The target was a glycosyl transferase family 1 domain-containing protein from unclassified Ignavibacteria.

Target sequence: MEYLSIADVCIAPDQPNGLNEYLTLIKVMEYMKAKKPFVSFDLKETRDLAKGSGLYADSLDDFIQKILKIIDDPQLAAKLGKEGKAIIENEYLWEHSEKKLLSLYTKLLQ

Starting nanobody, numbered sequentially along the chain: QVQLVESGGGLVQVGGSLRLSCVVSGSTISGYSMGWYRQAPGKRREMVADIFSDGDTLYAGSVKGRFTISRDNAKKTSYLQMNNVKPEDTGVYYCRLIGDDSYWGQGTQVTVSS

All structures and outcomes described here were predicted by a model, and none was measured experimentally.

The I98V substitution in CDR3 made the nanobody less likely to bind, by the model, and the starting design remained the reference. Ile98 had packed against the target's Lys79. The variant could not be placed reliably, but valine, one carbon shorter, may have supported that lysine less well.

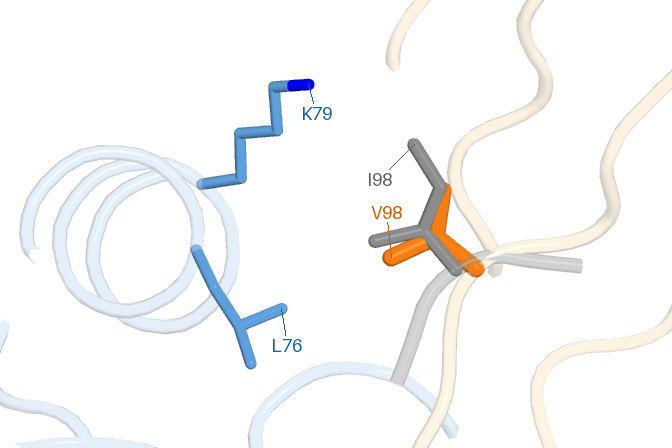
I98V beside target Leu76 and Lys79, with the old side chain in gray, the new one in orange and target residues in blue. The close-ups each come from a single predicted structure, whose polar contacts are dashed; the text follows the consensus of the predictions, so the two can differ.

With S53D in CDR2, predicted binding became far less likely. Ser53 had hydrogen-bonded to the target's Glu83 through both its backbone and its side chain. Losing the small hydroxyl probably disrupted this arrangement, and a negative charge beside the glutamate may have added to the cost.

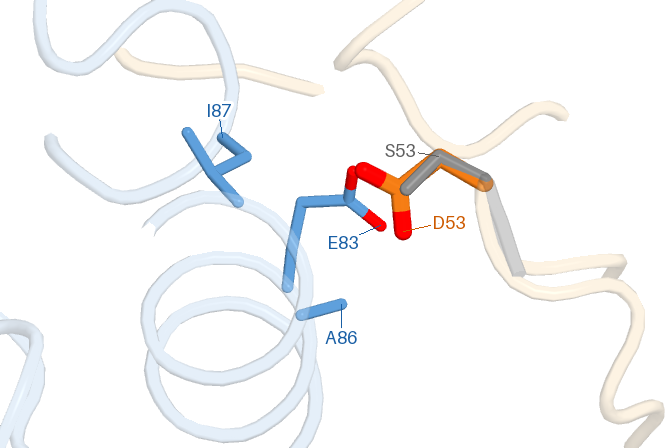
S53D laid onto the reference pose, near target Glu83, Ala86 and Ile87.

The M34I variant, altered in CDR1, was more likely to bind by the model and became the reference. Neither methionine nor isoleucine made a consistent contact with the target, so the contacts did not explain the gain. An indirect effect on the neighboring loop residues was possible.

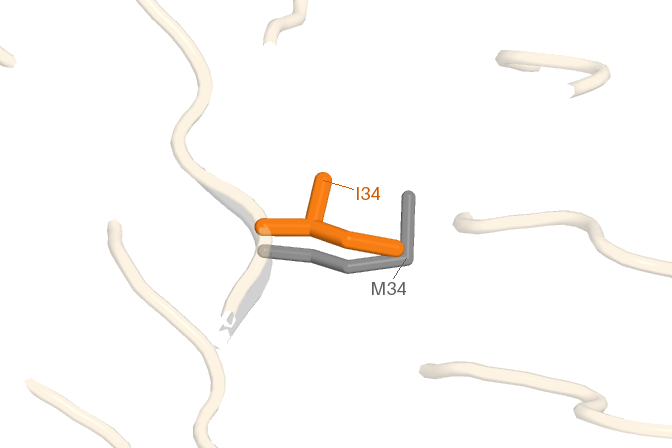
M34I, with no target residue close enough to be drawn.

On this background, S33R left the nanobody far less likely to bind in the model. Ser33 in CDR1 had supplied another hydrogen bond to target Glu83. Although arginine can pair with glutamate, no dependable binding geometry emerged, suggesting that its long side chain did not fit where serine had sat.

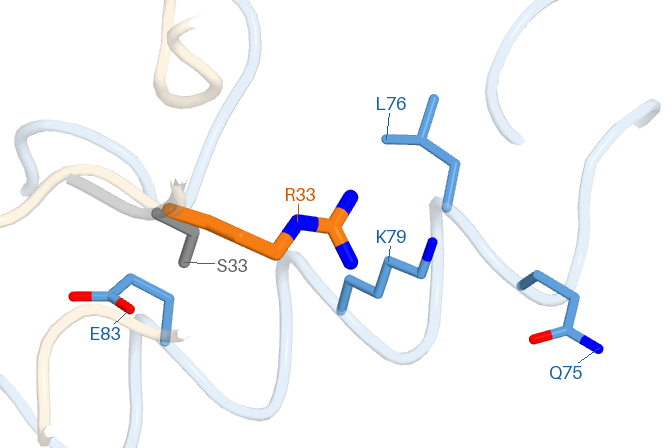
S33R laid onto the reference pose, with target Gln75, Leu76, Lys79 and Glu83.

Y32L, also in CDR1, sharply lowered the predicted likelihood of binding. Tyr32 had rested against Lys51 and Gly52 in a loop of the target. A flat aromatic ring can cover a lysine's hydrocarbon chain and the exposed backbone at a glycine, and the smaller, branched leucine probably could not reproduce that fit.

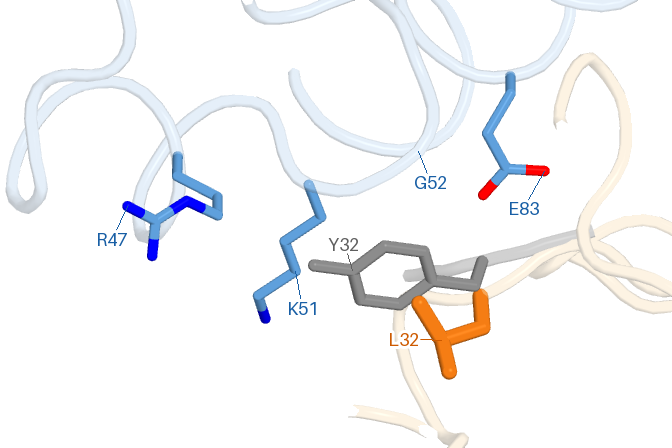
Y32L laid onto the reference pose, with target Arg47, Lys51, Gly52 and Glu83.

The model judged the G31N variant far less likely to bind. Gly31 in CDR1 had formed a backbone-to-backbone hydrogen bond with target Gly52. Such a close approach may have depended on glycine's lack of a side chain, or on its unusual conformational freedom.

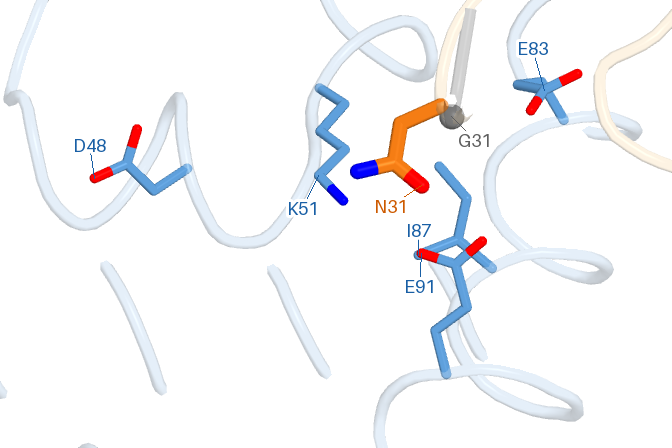
G31N laid onto the reference pose, with target residues including Lys51, Glu83 and Ile87.

S53N made binding far less likely, by the model. Like aspartate, asparagine replaced the serine hydroxyl that had bonded to target Glu83, but it carried no charge. Repulsion alone therefore seemed insufficient to explain the sensitivity of this position, and side-chain size or hydrogen-bond geometry was the likelier common cause.

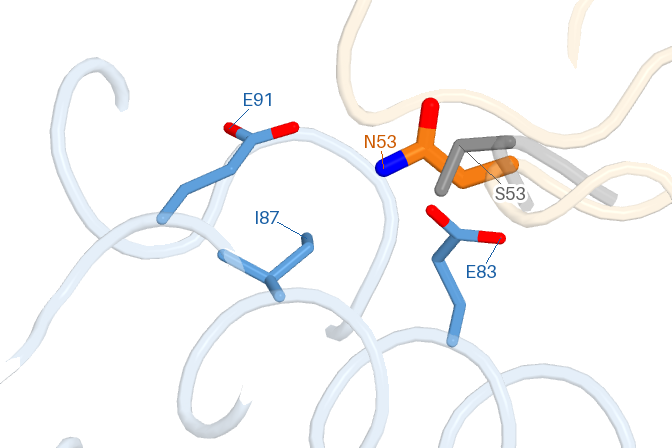
S53N laid onto the reference pose, near target Glu83, Ile87 and Glu91.

F52D in CDR2 produced a large fall in the modelled likelihood of binding. In the reference, Phe52 lay against Lys79, Lys82 and Glu83 on a target helix. Aspartate might have attracted the lysines, but the result suggested that the ring's broad packing surface mattered more than an added charge.

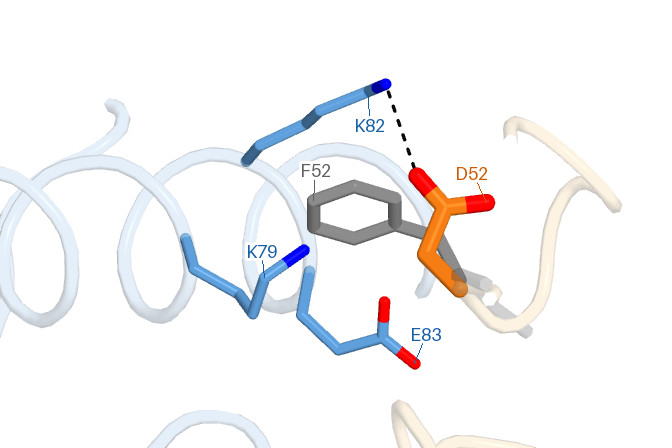
F52D beside target Lys79, Lys82 and Glu83.

The S53H variant was predicted to be far less likely to bind. Histidine can donate a hydrogen bond, but its ring was probably too bulky to preserve serine's close pairing with target Glu83. This agreed with the aspartate and asparagine results, since both of those residues were also larger than serine.

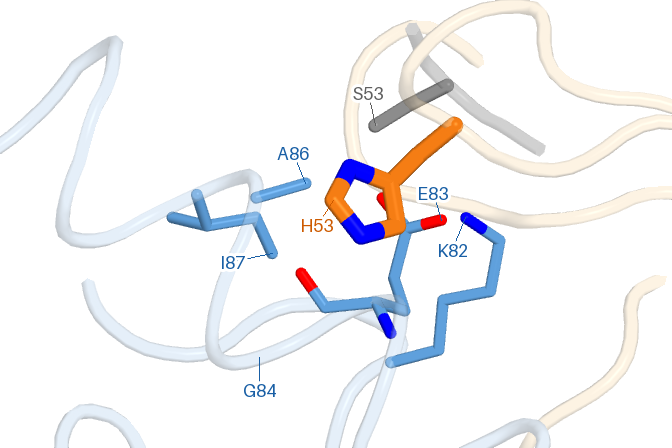
S53H laid onto the reference pose, with target residues including Glu83, Ala86 and Ile87.

Combining S53P and D56L in CDR2 made predicted binding far less likely. Proline had neither the backbone amide hydrogen nor the hydroxyl that Ser53 could offer target Glu83. Asp56 had packed against target Lys82 and formed a salt bridge with it, a charge pairing unavailable to leucine. The effects of the two substitutions could not be separated.

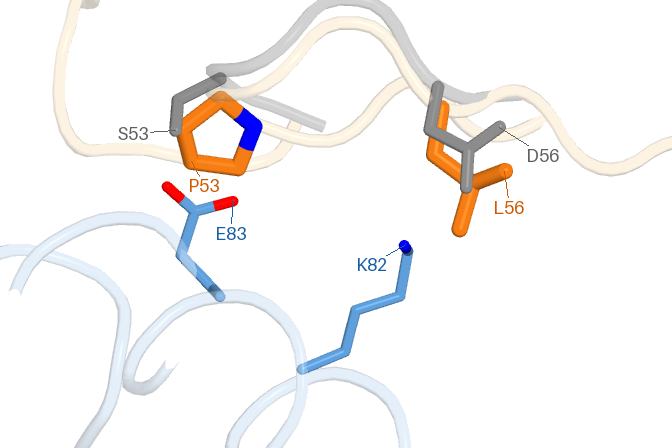
S53P and D56L laid onto the reference pose, with target Lys82 and Glu83.

With S33L, the nanobody was far less likely to bind, according to the model. Leucine could not replace the hydrogen bond from Ser33 to target Glu83. Together with the arginine result, this pointed to a need for a compact side chain bearing a hydroxyl.

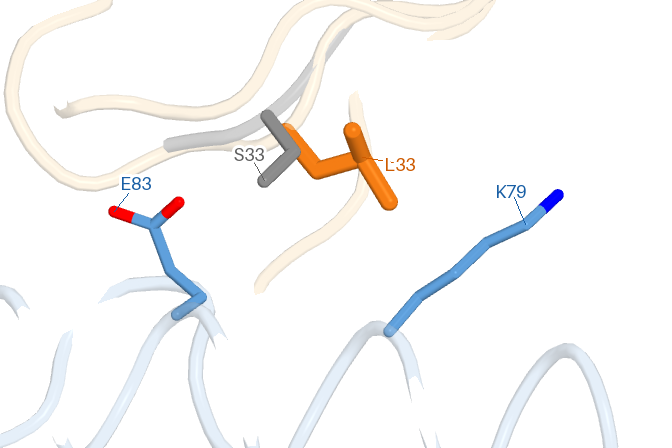
S33L laid onto the reference pose, beside target Lys79 and Glu83.

F52L greatly reduced the computed likelihood of binding. Leucine kept the position nonpolar, yet the model found no reliable placement for the variant. Hydrophobicity alone was apparently not enough, and the shape of Phe52 probably mattered to its fit across target Lys79, Lys82 and Glu83.

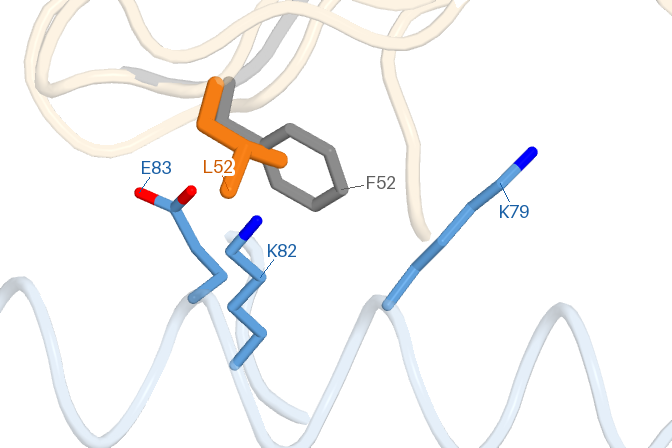
F52L with target Lys79, Lys82 and Glu83.

The variant carrying G31V and Y32W was far less likely to bind, by the model. Both substitutions added bulk where CDR1 had met the target's Lys51 and Gly52. Valine may have hindered the backbone hydrogen bond, or tryptophan may have been too large for the tyrosine's site, but neither was tested alone.

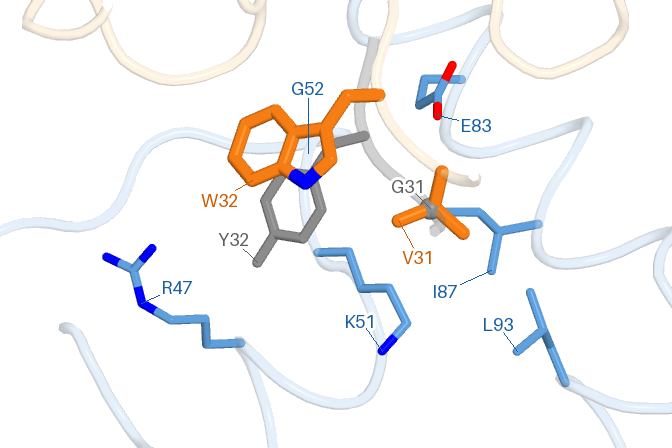
G31V and Y32W, with target residues including Arg47, Lys51, Gly52 and Glu83.

Together, S33T and D100S made binding more likely in the model, and both joined M34I in the reference. Thr33 kept the hydrogen bond to target Glu83, consistent with a preference for a small hydroxyl-bearing residue. In CDR3, Ser100 only grazed target Lys69, as Asp100 had, while the packing of Ile98 against target Lys79 was lost. These contacts did not account for the gain, which could not be assigned to either substitution.

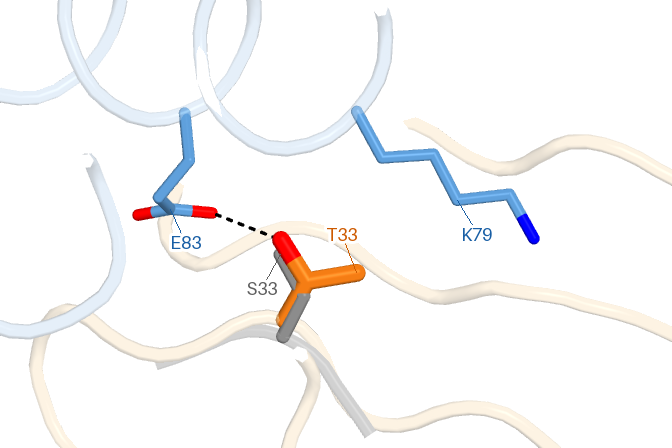
S33T beside target Lys79 and Glu83.

Pairing F52W with D101S gave a variant far less likely to bind than this new reference, by the model. Asp101 in CDR3 had no persistent target contact at this stage, whereas Phe52 lay against target Lys79, Lys82 and Glu83. A poor fit of the larger tryptophan ring was thus plausible, although a cost from D101S could not be excluded.

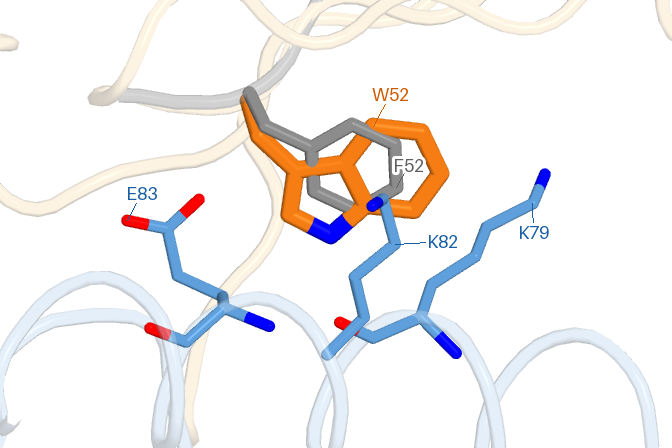
F52W laid onto the reference pose, with target Lys79, Lys82 and Glu83.

D50L with F52L also made predicted binding far less likely. Asp50 in CDR2 had packed against target Lys79 and formed a salt bridge to it, which leucine could not supply. Because F52L had already caused a large loss alone, the separate cost of removing that charge remained unknown.

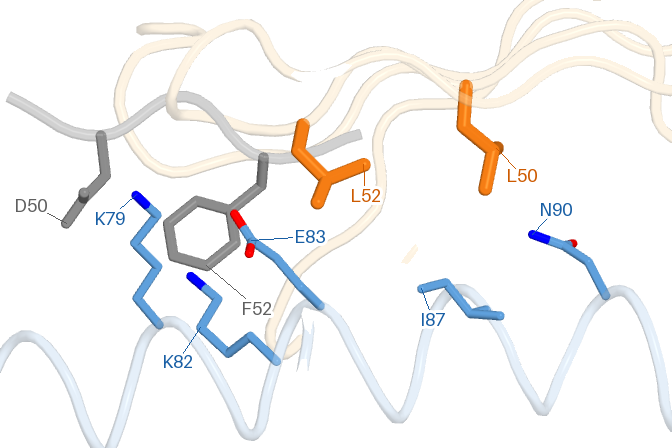
D50L and F52L, with target residues including Lys79, Lys82 and Glu83.

The variant combining F52I and G99P was less likely to bind by the model and was not carried forward. Ile52 still packed against target Lys82 and Glu83 but no longer against Lys79, and the binder's Asp56 lost its packing with Lys82. In CDR3, Gly99 had only brushed target Leu55 and Leu80, whereas Pro99 packed against both and against Gly52, and Ile98 regained its contact with Lys79. The added CDR3 packing may have been outweighed by the losses in CDR2, though neither substitution was isolated.

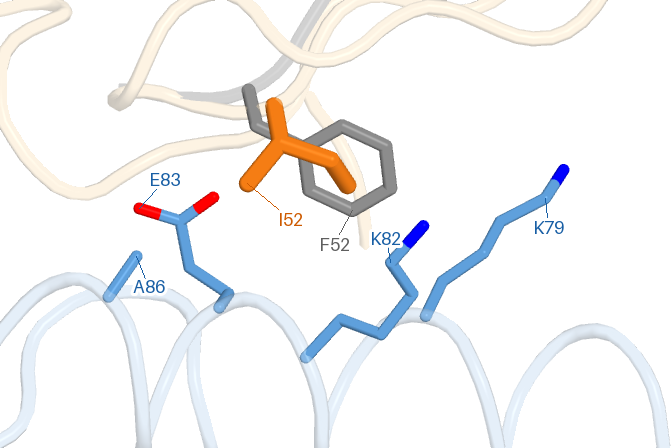
F52I beside target Lys79, Lys82, Glu83 and Ala86.

S102D in CDR3 raised the predicted likelihood of binding and was retained. Ser102 had made no lasting contact with the target, and Asp102 came only into light contact with target Lys69, where its negative charge may have offered some attraction. Elsewhere, the framework residue Tyr37 gained a hydrogen bond to target Lys79, while the binder's Arg96 came close to the same lysine, a potentially repulsive pairing. The benefit may therefore have been partly indirect.

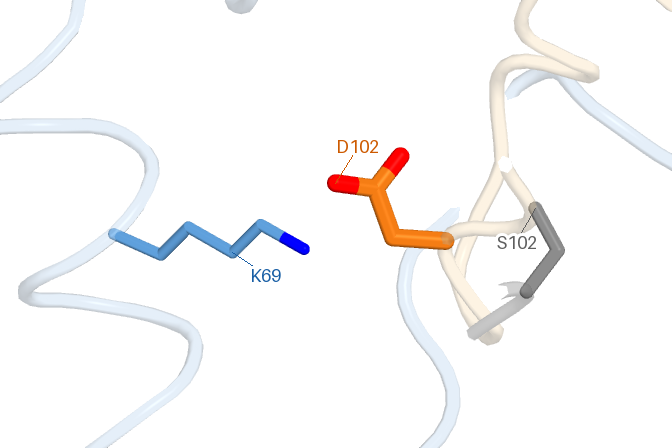
S102D near target Lys69, with the earlier binder laid onto the new pose.

The best design carried S33T, M34I, D100S and S102D, and by the model it was far more likely to bind than the starting nanobody.

Final sequence: QVQLVESGGGLVQVGGSLRLSCVVSGSTISGYTIGWYRQAPGKRREMVADIFSDGDTLYAGSVKGRFTISRDNAKKTSYLQMNNVKPEDTGVYYCRLIGSDDYWGQGTQVTVSS

Its interface was predicted with confidence and preserved the original CDR1 and CDR2 contacts, while CDR3 engaged the target differently. Ser100 now packed against target Leu55 and Tyr56 and hydrogen-bonded to the Tyr56 backbone. Asp101, initially paired with target Lys69, formed a salt bridge with target Arg47.

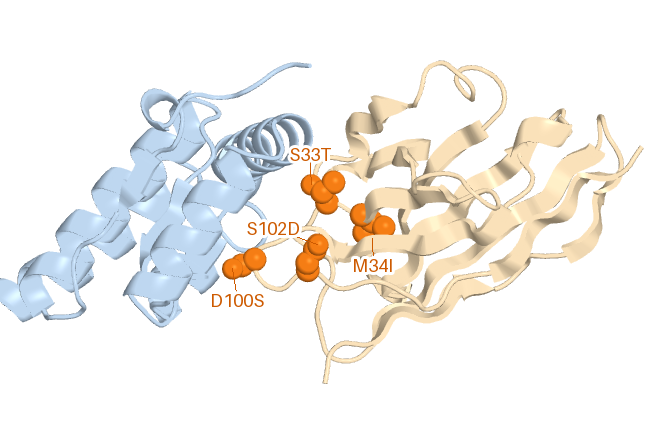
The final complex, with the target in pale blue, the binder in pale orange and side chains that differ from the start as orange spheres.

Overall, the predictions favored a binder closely fitted to the target helix bearing Lys79, Lys82 and Glu83. That meant small hydroxyl side chains at binder positions 33 and 53 for Glu83, phenylalanine at 52 lying across the helix, and aspartates at 50 and 56 for the lysines, although those aspartates were changed only in combination with other substitutions. At the target's Lys51 and Gly52, the model preferred glycine at binder position 31 and tyrosine at 32. Variants that added bulk at 31, put long or bulky residues in place of the hydroxyls, or replaced either aromatic residue were disfavored. The predicted gains came with the core chemistry intact, from isoleucine at 34, threonine at 33 together with serine at 100, and aspartate at 102 on the edge of the interface.